Designing an antibody Fv against the glucitol operon repressor of Mycolicibacterium smegmatis

Target sequence: MDALVGPVAETAIASFRVDATYVGVHGIDPDAGLTSPNIAEAHTNRALIAIGAKLVVLADHTKYGEIGTNVFADLRQVDTLITDDRLADADRATLAGLVGTVMTAEVTTQP

Starting heavy-chain and light-chain variable domains: VH: QVQLVESGGGLVQPGRSLRLSCAASGFTFSNYRMHWVRQVPGKGLEWVSGIQPDEDVSVYADFVKGRFTIARDNAKNSLFLQMNSLRAEDTALYYCAKDGPASTGRRGIMEVWGQGTTVTVSS VL: AIQMTQSPSSLSASVGDRVTITCRTSQTIYYYLNWYQQKPGKAPKLLIYDASNLESGVPSRFSGSGYGTDFTLTISSLQPEDFATYFCQQFYGEPLAFGQGTKVEIK

This is the structural model for those sequences.
Amino acid sequence: MDALVGPVAETAIASFRVDATYVGVHGIDPDAGLTSPNIAEAHTNRALIAIGAKLVVLADHTKYGEIGTNVFADLRQVDTLITDDRLADADRATLAGLVGTVMTAEVTTQP
Amino acid sequence: QVQLVESGGGLVQPGRSLRLSCAASGFTFSNYRMHWVRQVPGKGLEWVSGIQPDEDVSVYADFVKGRFTIARDNAKNSLFLQMNSLRAEDTALYYCAKDGPASTGRRGIMEVWGQGTTVTVSS
Amino acid sequence: AIQMTQSPSSLSASVGDRVTITCRTSQTIYYYLNWYQQKPGKAPKLLIYDASNLESGVPSRFSGSGYGTDFTLTISSLQPEDFATYFCQQFYGEPLAFGQGTKVEIK
């Protein structure tokens, strides 16, 4: 076996950092934040957010105002939101005040 | 220990230009959104402009759009406001302000303010 | 742009009084509201963030409440050092906006 074992492996894992975490979501809402109806997904997303230097969220316009049962982040933690061109202008202006940057892209994502 | 010091204010005639500077220290400047906020003597506060930390994304209040430009130099821990085509109503005390950290959900909360620099536009 | 209206524009009160300042917005801003204190000749200082959270180092006689369009700053027992102007500020959407201020004078 070529694997690292014991204290060296644990030290290497603990030092792991990434430049950005990319997260798809089921819901993005100004009141509730980033949410998912799936508790395992929310737990995974919290863990991924914790190791990233930046948070990039992918959510098309249909996710705006959707609220799942599990909150996993505040909108103000989001550095970049990538969305489609069908998001209403008023909703885009709101998100631009709360997240770092709002970008429009042709991105296919499955949260 | 966090400190913001504005400079570059002064007396100018209408139609002229000024460039304000804000020197930042005591924090990692490049991680924070920065703002300019002004206060007309004896009156309230007006948000002027904001700039994101690691992208040159800037937003302006409607009353200054097209005349003012916000900029930052992260290597020099400096924020700037280029003010062109100045009007008498631009007379104010101009503050530099720092947001809280995004990582703890404090973006949009102006945690630290400078002492301000005075701009007087007199015809 | 989101309009911010503070009431009253000024008030006078005695040491020990309970003081209430209100801030009303032209549309819901949920909880995205801050309160600042500004003493004469000084920069604004953050008191309350997210409508109701007390900033570290701010005396517990200050409190905030509200959600949506109506917000309140309360000083439970006014002290001489509380002579200042108080501003609400929304950060729900750009452009950001401040209320016009409430000047509190100590009798």

Numbering runs sequentially along each chain. The site comprises the target's helical residues Leu75, Arg76, Gln77, Gly97 and Leu98 and its loop residues Pro30, Asp31, Asp74, Val78, Asp79, Val99 and Gly100. Initially, the heavy chain lies against target residues 76–79 and 99–101, while the light chain meets mainly Pro30, Asp31, Arg76 and Leu98. All structures and binding effects described here, however plausible, are computed rather than measured.

1. Changing heavy-chain arginine 107 to histidine and light-chain tyrosine 30 to asparagine is predicted to impair binding severely. Originally, Arg107 in CDR-H3 forms a salt bridge with target Asp79 and hydrogen bonds to the backbone of Arg76 and Val78, while Tyr30 in CDR-L1 rests against target Pro30 and Asp31. The variant cannot be placed reliably, so lost charge and lost aromatic surface are only possible explanations.

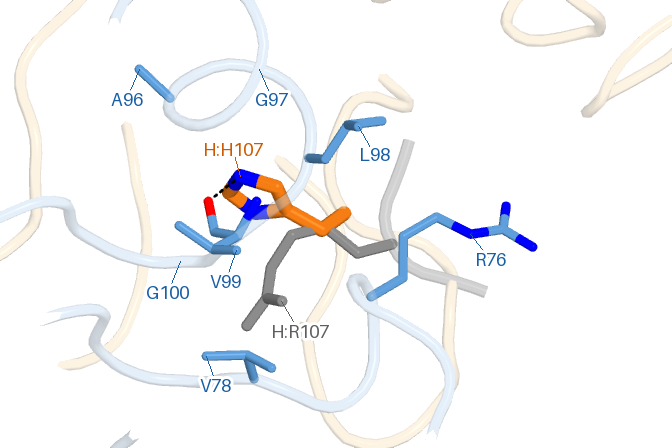
Heavy-chain arginine 107 to histidine near target Arg76, Val78 and Gly100, with the old side chain gray, the new one orange and target residues blue. Each close-up shows one of several predicted models, with close polar atoms joined by dashes; the text follows the consensus of the predictions, so the two can differ.

2. Reduced affinity is expected when light-chain tyrosine 31 to aspartate accompanies tyrosine 32 to leucine. In this CDR-L1 pair, Tyr31 only grazes the target, whereas Tyr32 hydrogen-bonds to the backbone of target Pro30 and packs against Pro30, Arg76 and Leu98. No dependable arrangement emerges, but leucine lacks the bonding hydroxyl, and aspartate might be repelled by target Asp31 and Asp74.

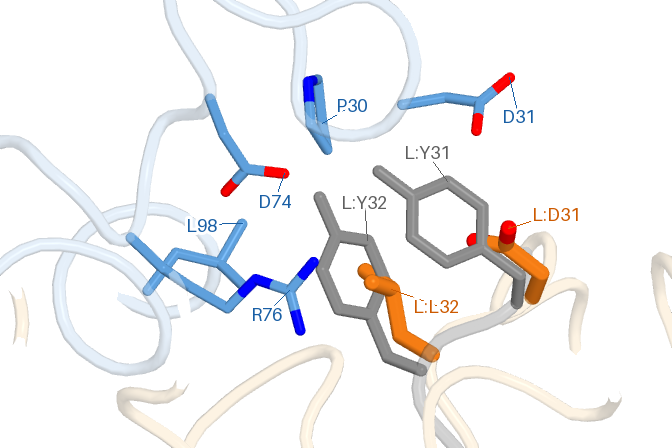
Light-chain tyrosine 31 to aspartate and tyrosine 32 to leucine, with target Pro30, Asp31, Asp74, Arg76 and Leu98.

3. Light-chain tyrosine 31 to histidine, alone, is predicted to improve binding, and this variant becomes the best design so far. Tyrosine brushes target Pro30, Asp31, Asp74 and Arg76; histidine brushes just Asp31 and Arg76. A smaller polar ring may suit this charged surface, although such faint contacts do not explain the gain.

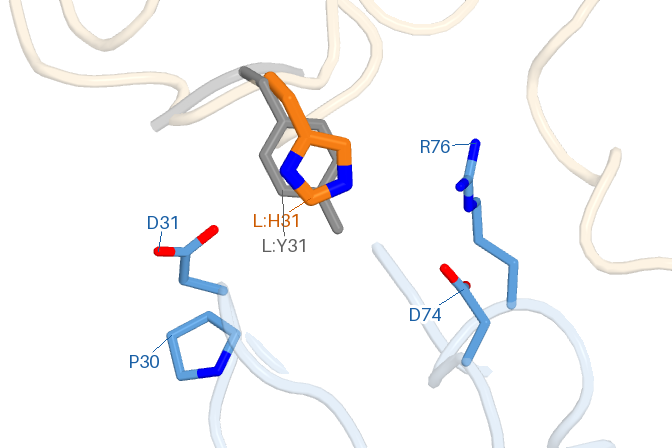
Light-chain tyrosine 31 to histidine beside target Pro30, Asp31, Asp74 and Arg76.

4. With light-chain tyrosine 32 to tryptophan and tyrosine 92 to histidine, affinity is expected to fall sharply. Both tyrosines cover target Pro30 and Leu98, and Tyr92, in CDR-L3, also reaches target Thr94. The variant's position is uncertain. Tryptophan, like leucine, lacks tyrosine's hydroxyl, and histidine offers a more polar face to a hydrophobic patch, so either could be responsible.

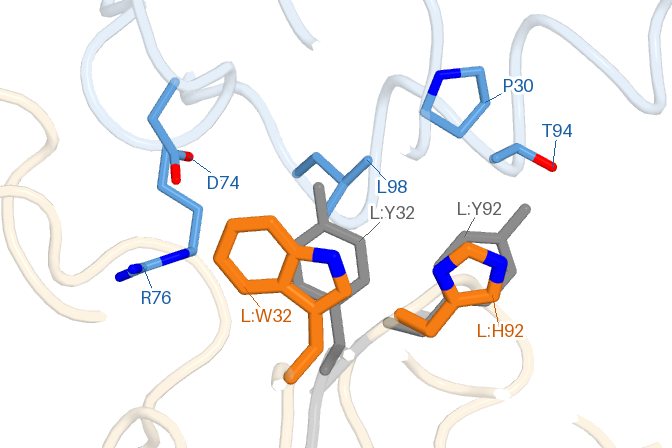
Light-chain tyrosine 32 to tryptophan and tyrosine 92 to histidine, with target Pro30, Arg76, Thr94 and Leu98.

5. Combining heavy-chain glycine 105 to glutamine with light-chain histidine 31 to tryptophan is predicted to impair binding. Glutamine keeps glycine's backbone hydrogen bond to target Arg76 and adds packing against Asp74 and Gln77; tryptophan bonds to target Asp31 and leans on Arg76. However, heavy-chain Ser103 loses its backbone bond to target Gln77, and light-chain Tyr32 its packing on Arg76, suggesting that the added bulk displaces neighbors. His31 stays.

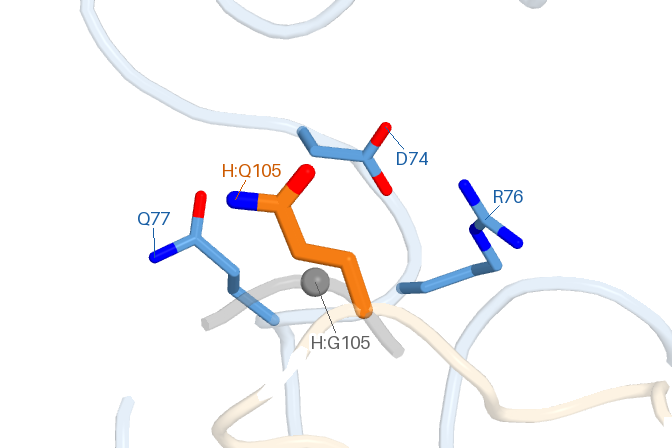
Heavy-chain glycine 105 to glutamine beside target Asp74, Arg76 and Gln77.

6. Three light-chain substitutions, serine 52 to threonine, tyrosine 92 to leucine and leucine 96 to tyrosine, are together expected to enhance affinity, and all are carried forward. Position 52 has no lasting target contact with either residue. Leu92 gives up target Pro30 but still packs against Thr94 and Leu98, a reasonable setting for an aliphatic side chain, and Tyr96 newly grazes target Gly97. These changes do not reveal which substitution helps.

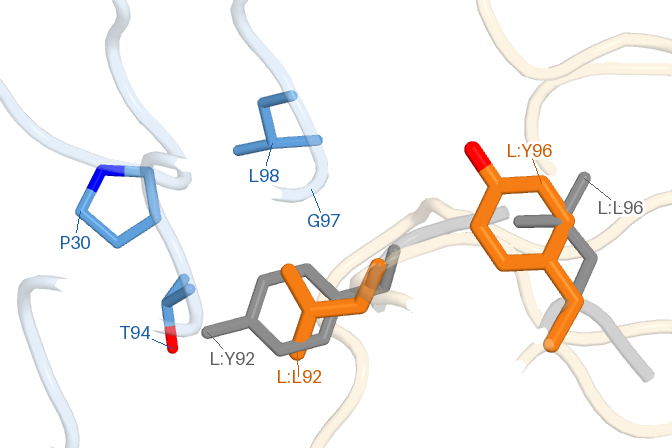
Light-chain tyrosine 92 to leucine and leucine 96 to tyrosine, with target Pro30, Thr94, Gly97 and Leu98.

7. Heavy-chain alanine 102 to glutamine, paired with light-chain aspartate 50 to glutamate, is expected to reduce affinity. Where alanine hardly meets the target, Gln102 packs against Gln77 and hydrogen-bonds to Asp79. Heavy-chain Arg107, meanwhile, loses its bridge to Asp79 and trades its bond to the target backbone at Arg76 for bonds at Leu98 and Val99. Glu50, in CDR-L2, preserves aspartate's salt bridge with target Arg76 but approaches the like-charged Asp74. Competition for Asp79 may contribute to the loss.

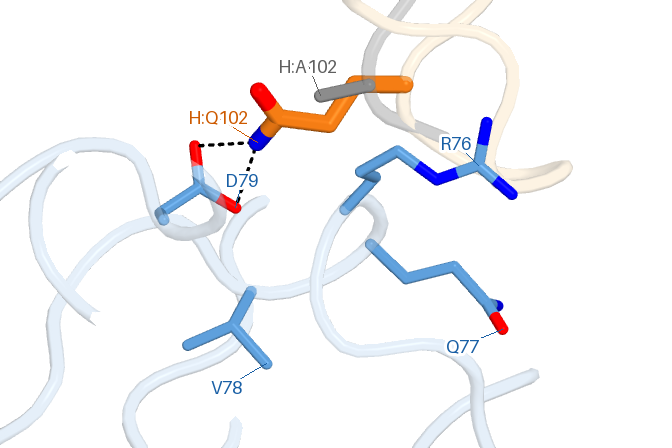
Heavy-chain alanine 102 to glutamine near target Arg76, Gln77 and Asp79.

8. On its own, heavy-chain arginine 107 to threonine is predicted to impair binding. Arginine's salt bridge, backbone bonds and packing give way to a hydrogen bond with the backbone of target Leu98. Heavy-chain Arg33 gains bonds to the target backbone, but heavy-chain Gln52 and Ser103 lose theirs. This isolated substitution suggests that arginine's reach and charge both matter, allowing it to engage an acid and backbone carbonyls at once.

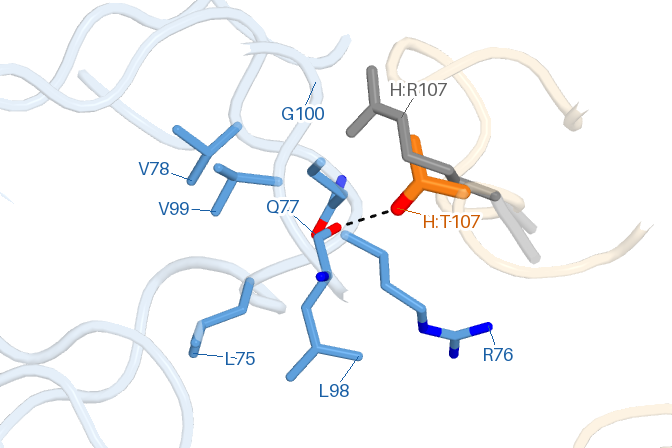
Heavy-chain arginine 107 to threonine, with target Arg76, Val78, Leu98 and Gly100.

9. A variant carrying heavy-chain arginine 33 to lysine and serine 103 to aspartate, plus light-chain leucine 92 to asparagine, is expected to reduce affinity. Lys33 loses arginine's faint contact with target Gly97, Asp103 loses serine's backbone bond to target Gln77, and polar Asn92 merely skims target Thr94 and Leu98, where leucine packs. New packing of light-chain Glu94 and Tyr96 on Gly97 apparently does not compensate.

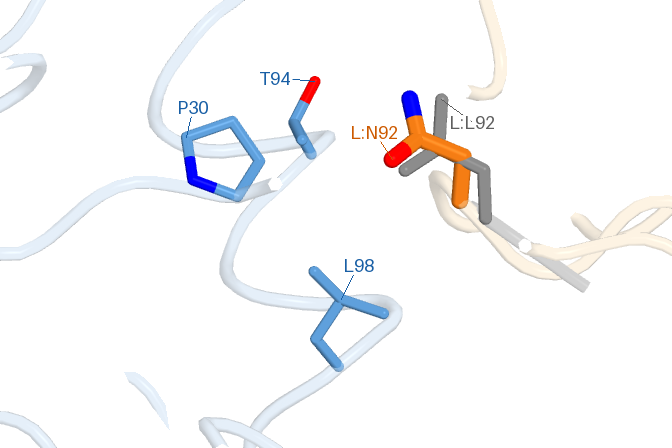
Light-chain leucine 92 to asparagine near target Pro30, Thr94 and Leu98.

10. Heavy-chain valine 57 to threonine with light-chain phenylalanine 91 to leucine is predicted to improve binding greatly, giving the best design so far. Position 57, in CDR-H2, stays clear of the target. In CDR-L3, phenylalanine packs against target Arg76, whereas leucine only brushes Arg76 and Leu98. Heavy-chain Arg107 gains a bond to the Leu98 backbone and light-chain His31 settles against target Asp31, although heavy-chain Gln52 loses its bond to target Gly100 and light-chain Asp50 nears target Asp74. The smaller residue may let neighboring loops seat better, but neither substitution is tested alone.

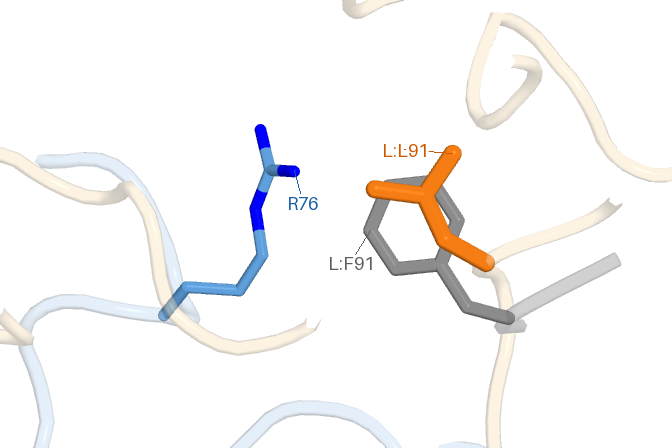
Light-chain phenylalanine 91 to leucine beside target Arg76.

11. Introducing heavy-chain serine 103 to aspartate and light-chain leucine 91 to histidine is expected to reduce affinity markedly. Ser103 bonds through its backbone to target Gln77, and Leu91 lies lightly against target Arg76 and Leu98. With no reliable placement for the variant, the cause remains open, though both variants containing Asp103 fare poorly.

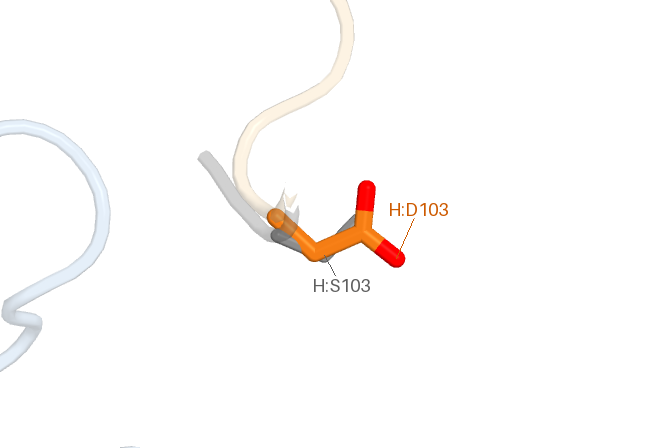
Heavy-chain serine 103 to aspartate, with no target residue near enough to be drawn.

12. Heavy-chain glutamine 52 to glutamate, with light-chain histidine 31 to arginine and leucine 91 to histidine, is predicted to impair binding substantially. Glu52 loses glutamine's slight contact with target Gly100, and His91 grazes only target Arg76. Whereas His31 bonds to and packs against target Asp31, Arg31 forms salt bridges with Asp31 and Asp74 but approaches the positive Arg76. Heavy-chain Arg107 also loses its Asp79 bridge and its bonds to the Arg76 and Val78 backbone, which probably outweighs the new bridges.

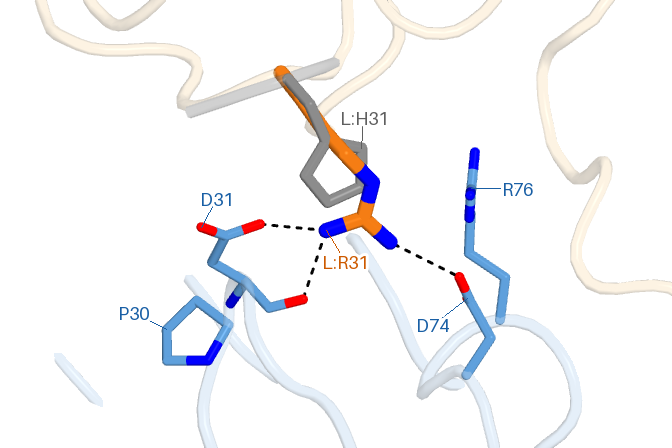
Light-chain histidine 31 to arginine among target Pro30, Asp31, Asp74 and Arg76.

13. A large drop in affinity is expected from heavy-chain arginine 107 to asparagine together with light-chain tyrosine 30 to phenylalanine and aspartate 50 to serine. Phe30 preserves the packing on target Pro30 and Asp31. Asn107 still contacts target Arg76 but forms no bridge to Asp79, and Ser50 abandons the bridge to Arg76. Heavy-chain Ser103 and light-chain His31 also lose hydrogen bonds. Removing both salt bridges is the likeliest cause.

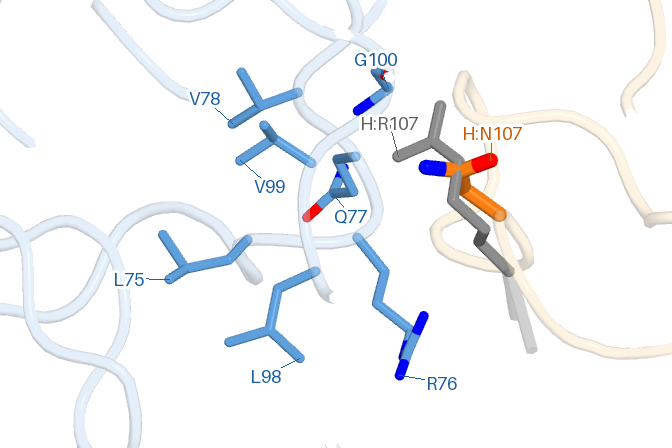
Heavy-chain arginine 107 to asparagine, with target Arg76, Val78 and Leu98.

14. Joining heavy-chain arginine 107 to threonine with light-chain tyrosine 32 to valine and glycine 93 to glutamine is predicted to impair binding strongly. Gly93 only grazes target Gly97, but Arg107 and Tyr32 both hold the target's backbone and flank its Arg76. No trustworthy complex is obtained; presumably the short replacements cannot reproduce those contacts.

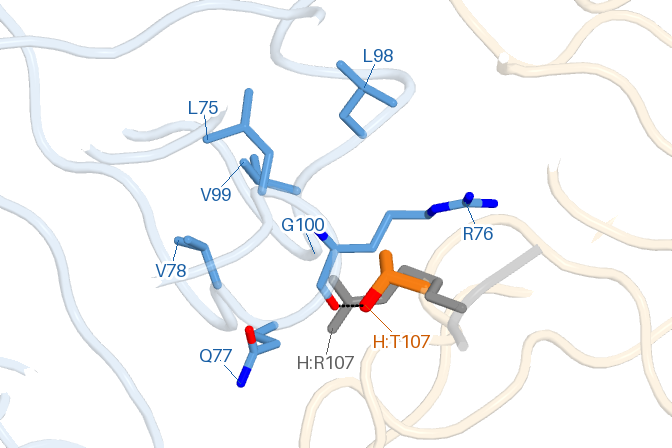
Heavy-chain arginine 107 to threonine near target Arg76, Val78, Leu98 and Val99.

15. Light-chain histidine 31 to arginine and leucine 91 to histidine are together expected to reduce affinity. Arg31 again bridges target Asp31 and Asp74 while approaching Arg76, and His91 loses leucine's slight contact with target Leu98. Repulsion from Arg76 may offset the bridges. Heavy-chain Arg107 keeps its contacts and the loss is smaller than in variant 12, implicating heavy-chain Glu52 in the additional damage there.

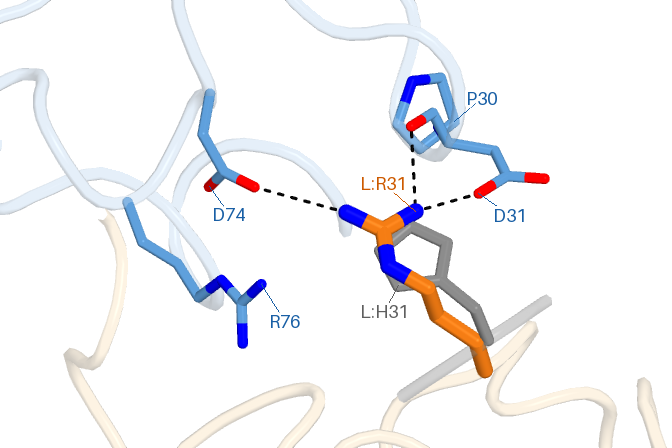
Light-chain histidine 31 to arginine, with target Asp31, Asp74 and Arg76.

The best design overall is variant 10, which has a confidently modelled interface and is predicted to bind far better than the starting design. It carries heavy-chain Thr57 and light-chain His31, Thr52, Leu91, Leu92 and Tyr96.

Final sequences: VH: QVQLVESGGGLVQPGRSLRLSCAASGFTFSNYRMHWVRQVPGKGLEWVSGIQPDEDTSVYADFVKGRFTIARDNAKNSLFLQMNSLRAEDTALYYCAKDGPASTGRRGIMEVWGQGTTVTVSS VL: AIQMTQSPSSLSASVGDRVTITCRTSQTIYHYLNWYQQKPGKAPKLLIYDATNLESGVPSRFSGSGYGTDFTLTISSLQPEDFATYFCQQLLGEPYAFGQGTKVEIK

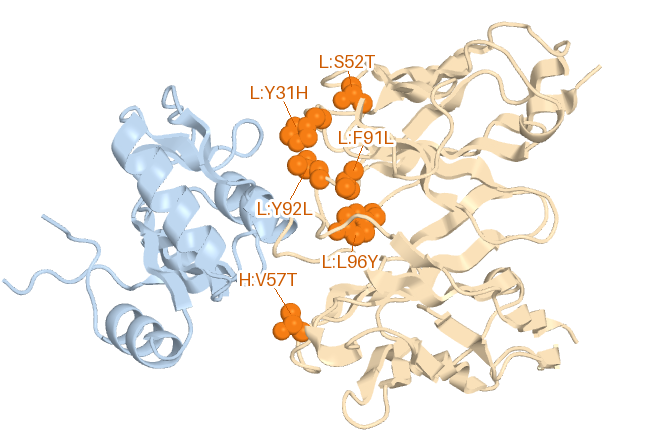
The final complex, with the target pale blue, the binder pale orange and side chains that differ from the start shown as orange spheres.

For this target, the predictions favor a long, positive arginine at heavy-chain 107, reaching target Asp79 and nearby backbone, and aspartate at light-chain 50 opposite target Arg76. Heavy-chain Ser103 and Gly105 supply backbone bonds and appear best left small. On the light chain, tyrosines 30, 32 and 67 cover target Pro30, Asp31 and Leu98, with the latter two adding hydrogen bonds; position 31 suits a compact polar histidine, and positions 91 and 92 accommodate leucines near Leu98. The predictions disfavor shortening heavy-chain Arg107 and, less certainly because the substitutions come in groups, replacing light-chain Tyr32, making light-chain 91 or 92 more polar, adding acids at heavy-chain 52 or 103, or crowding target Arg76 with bulk or positive charge.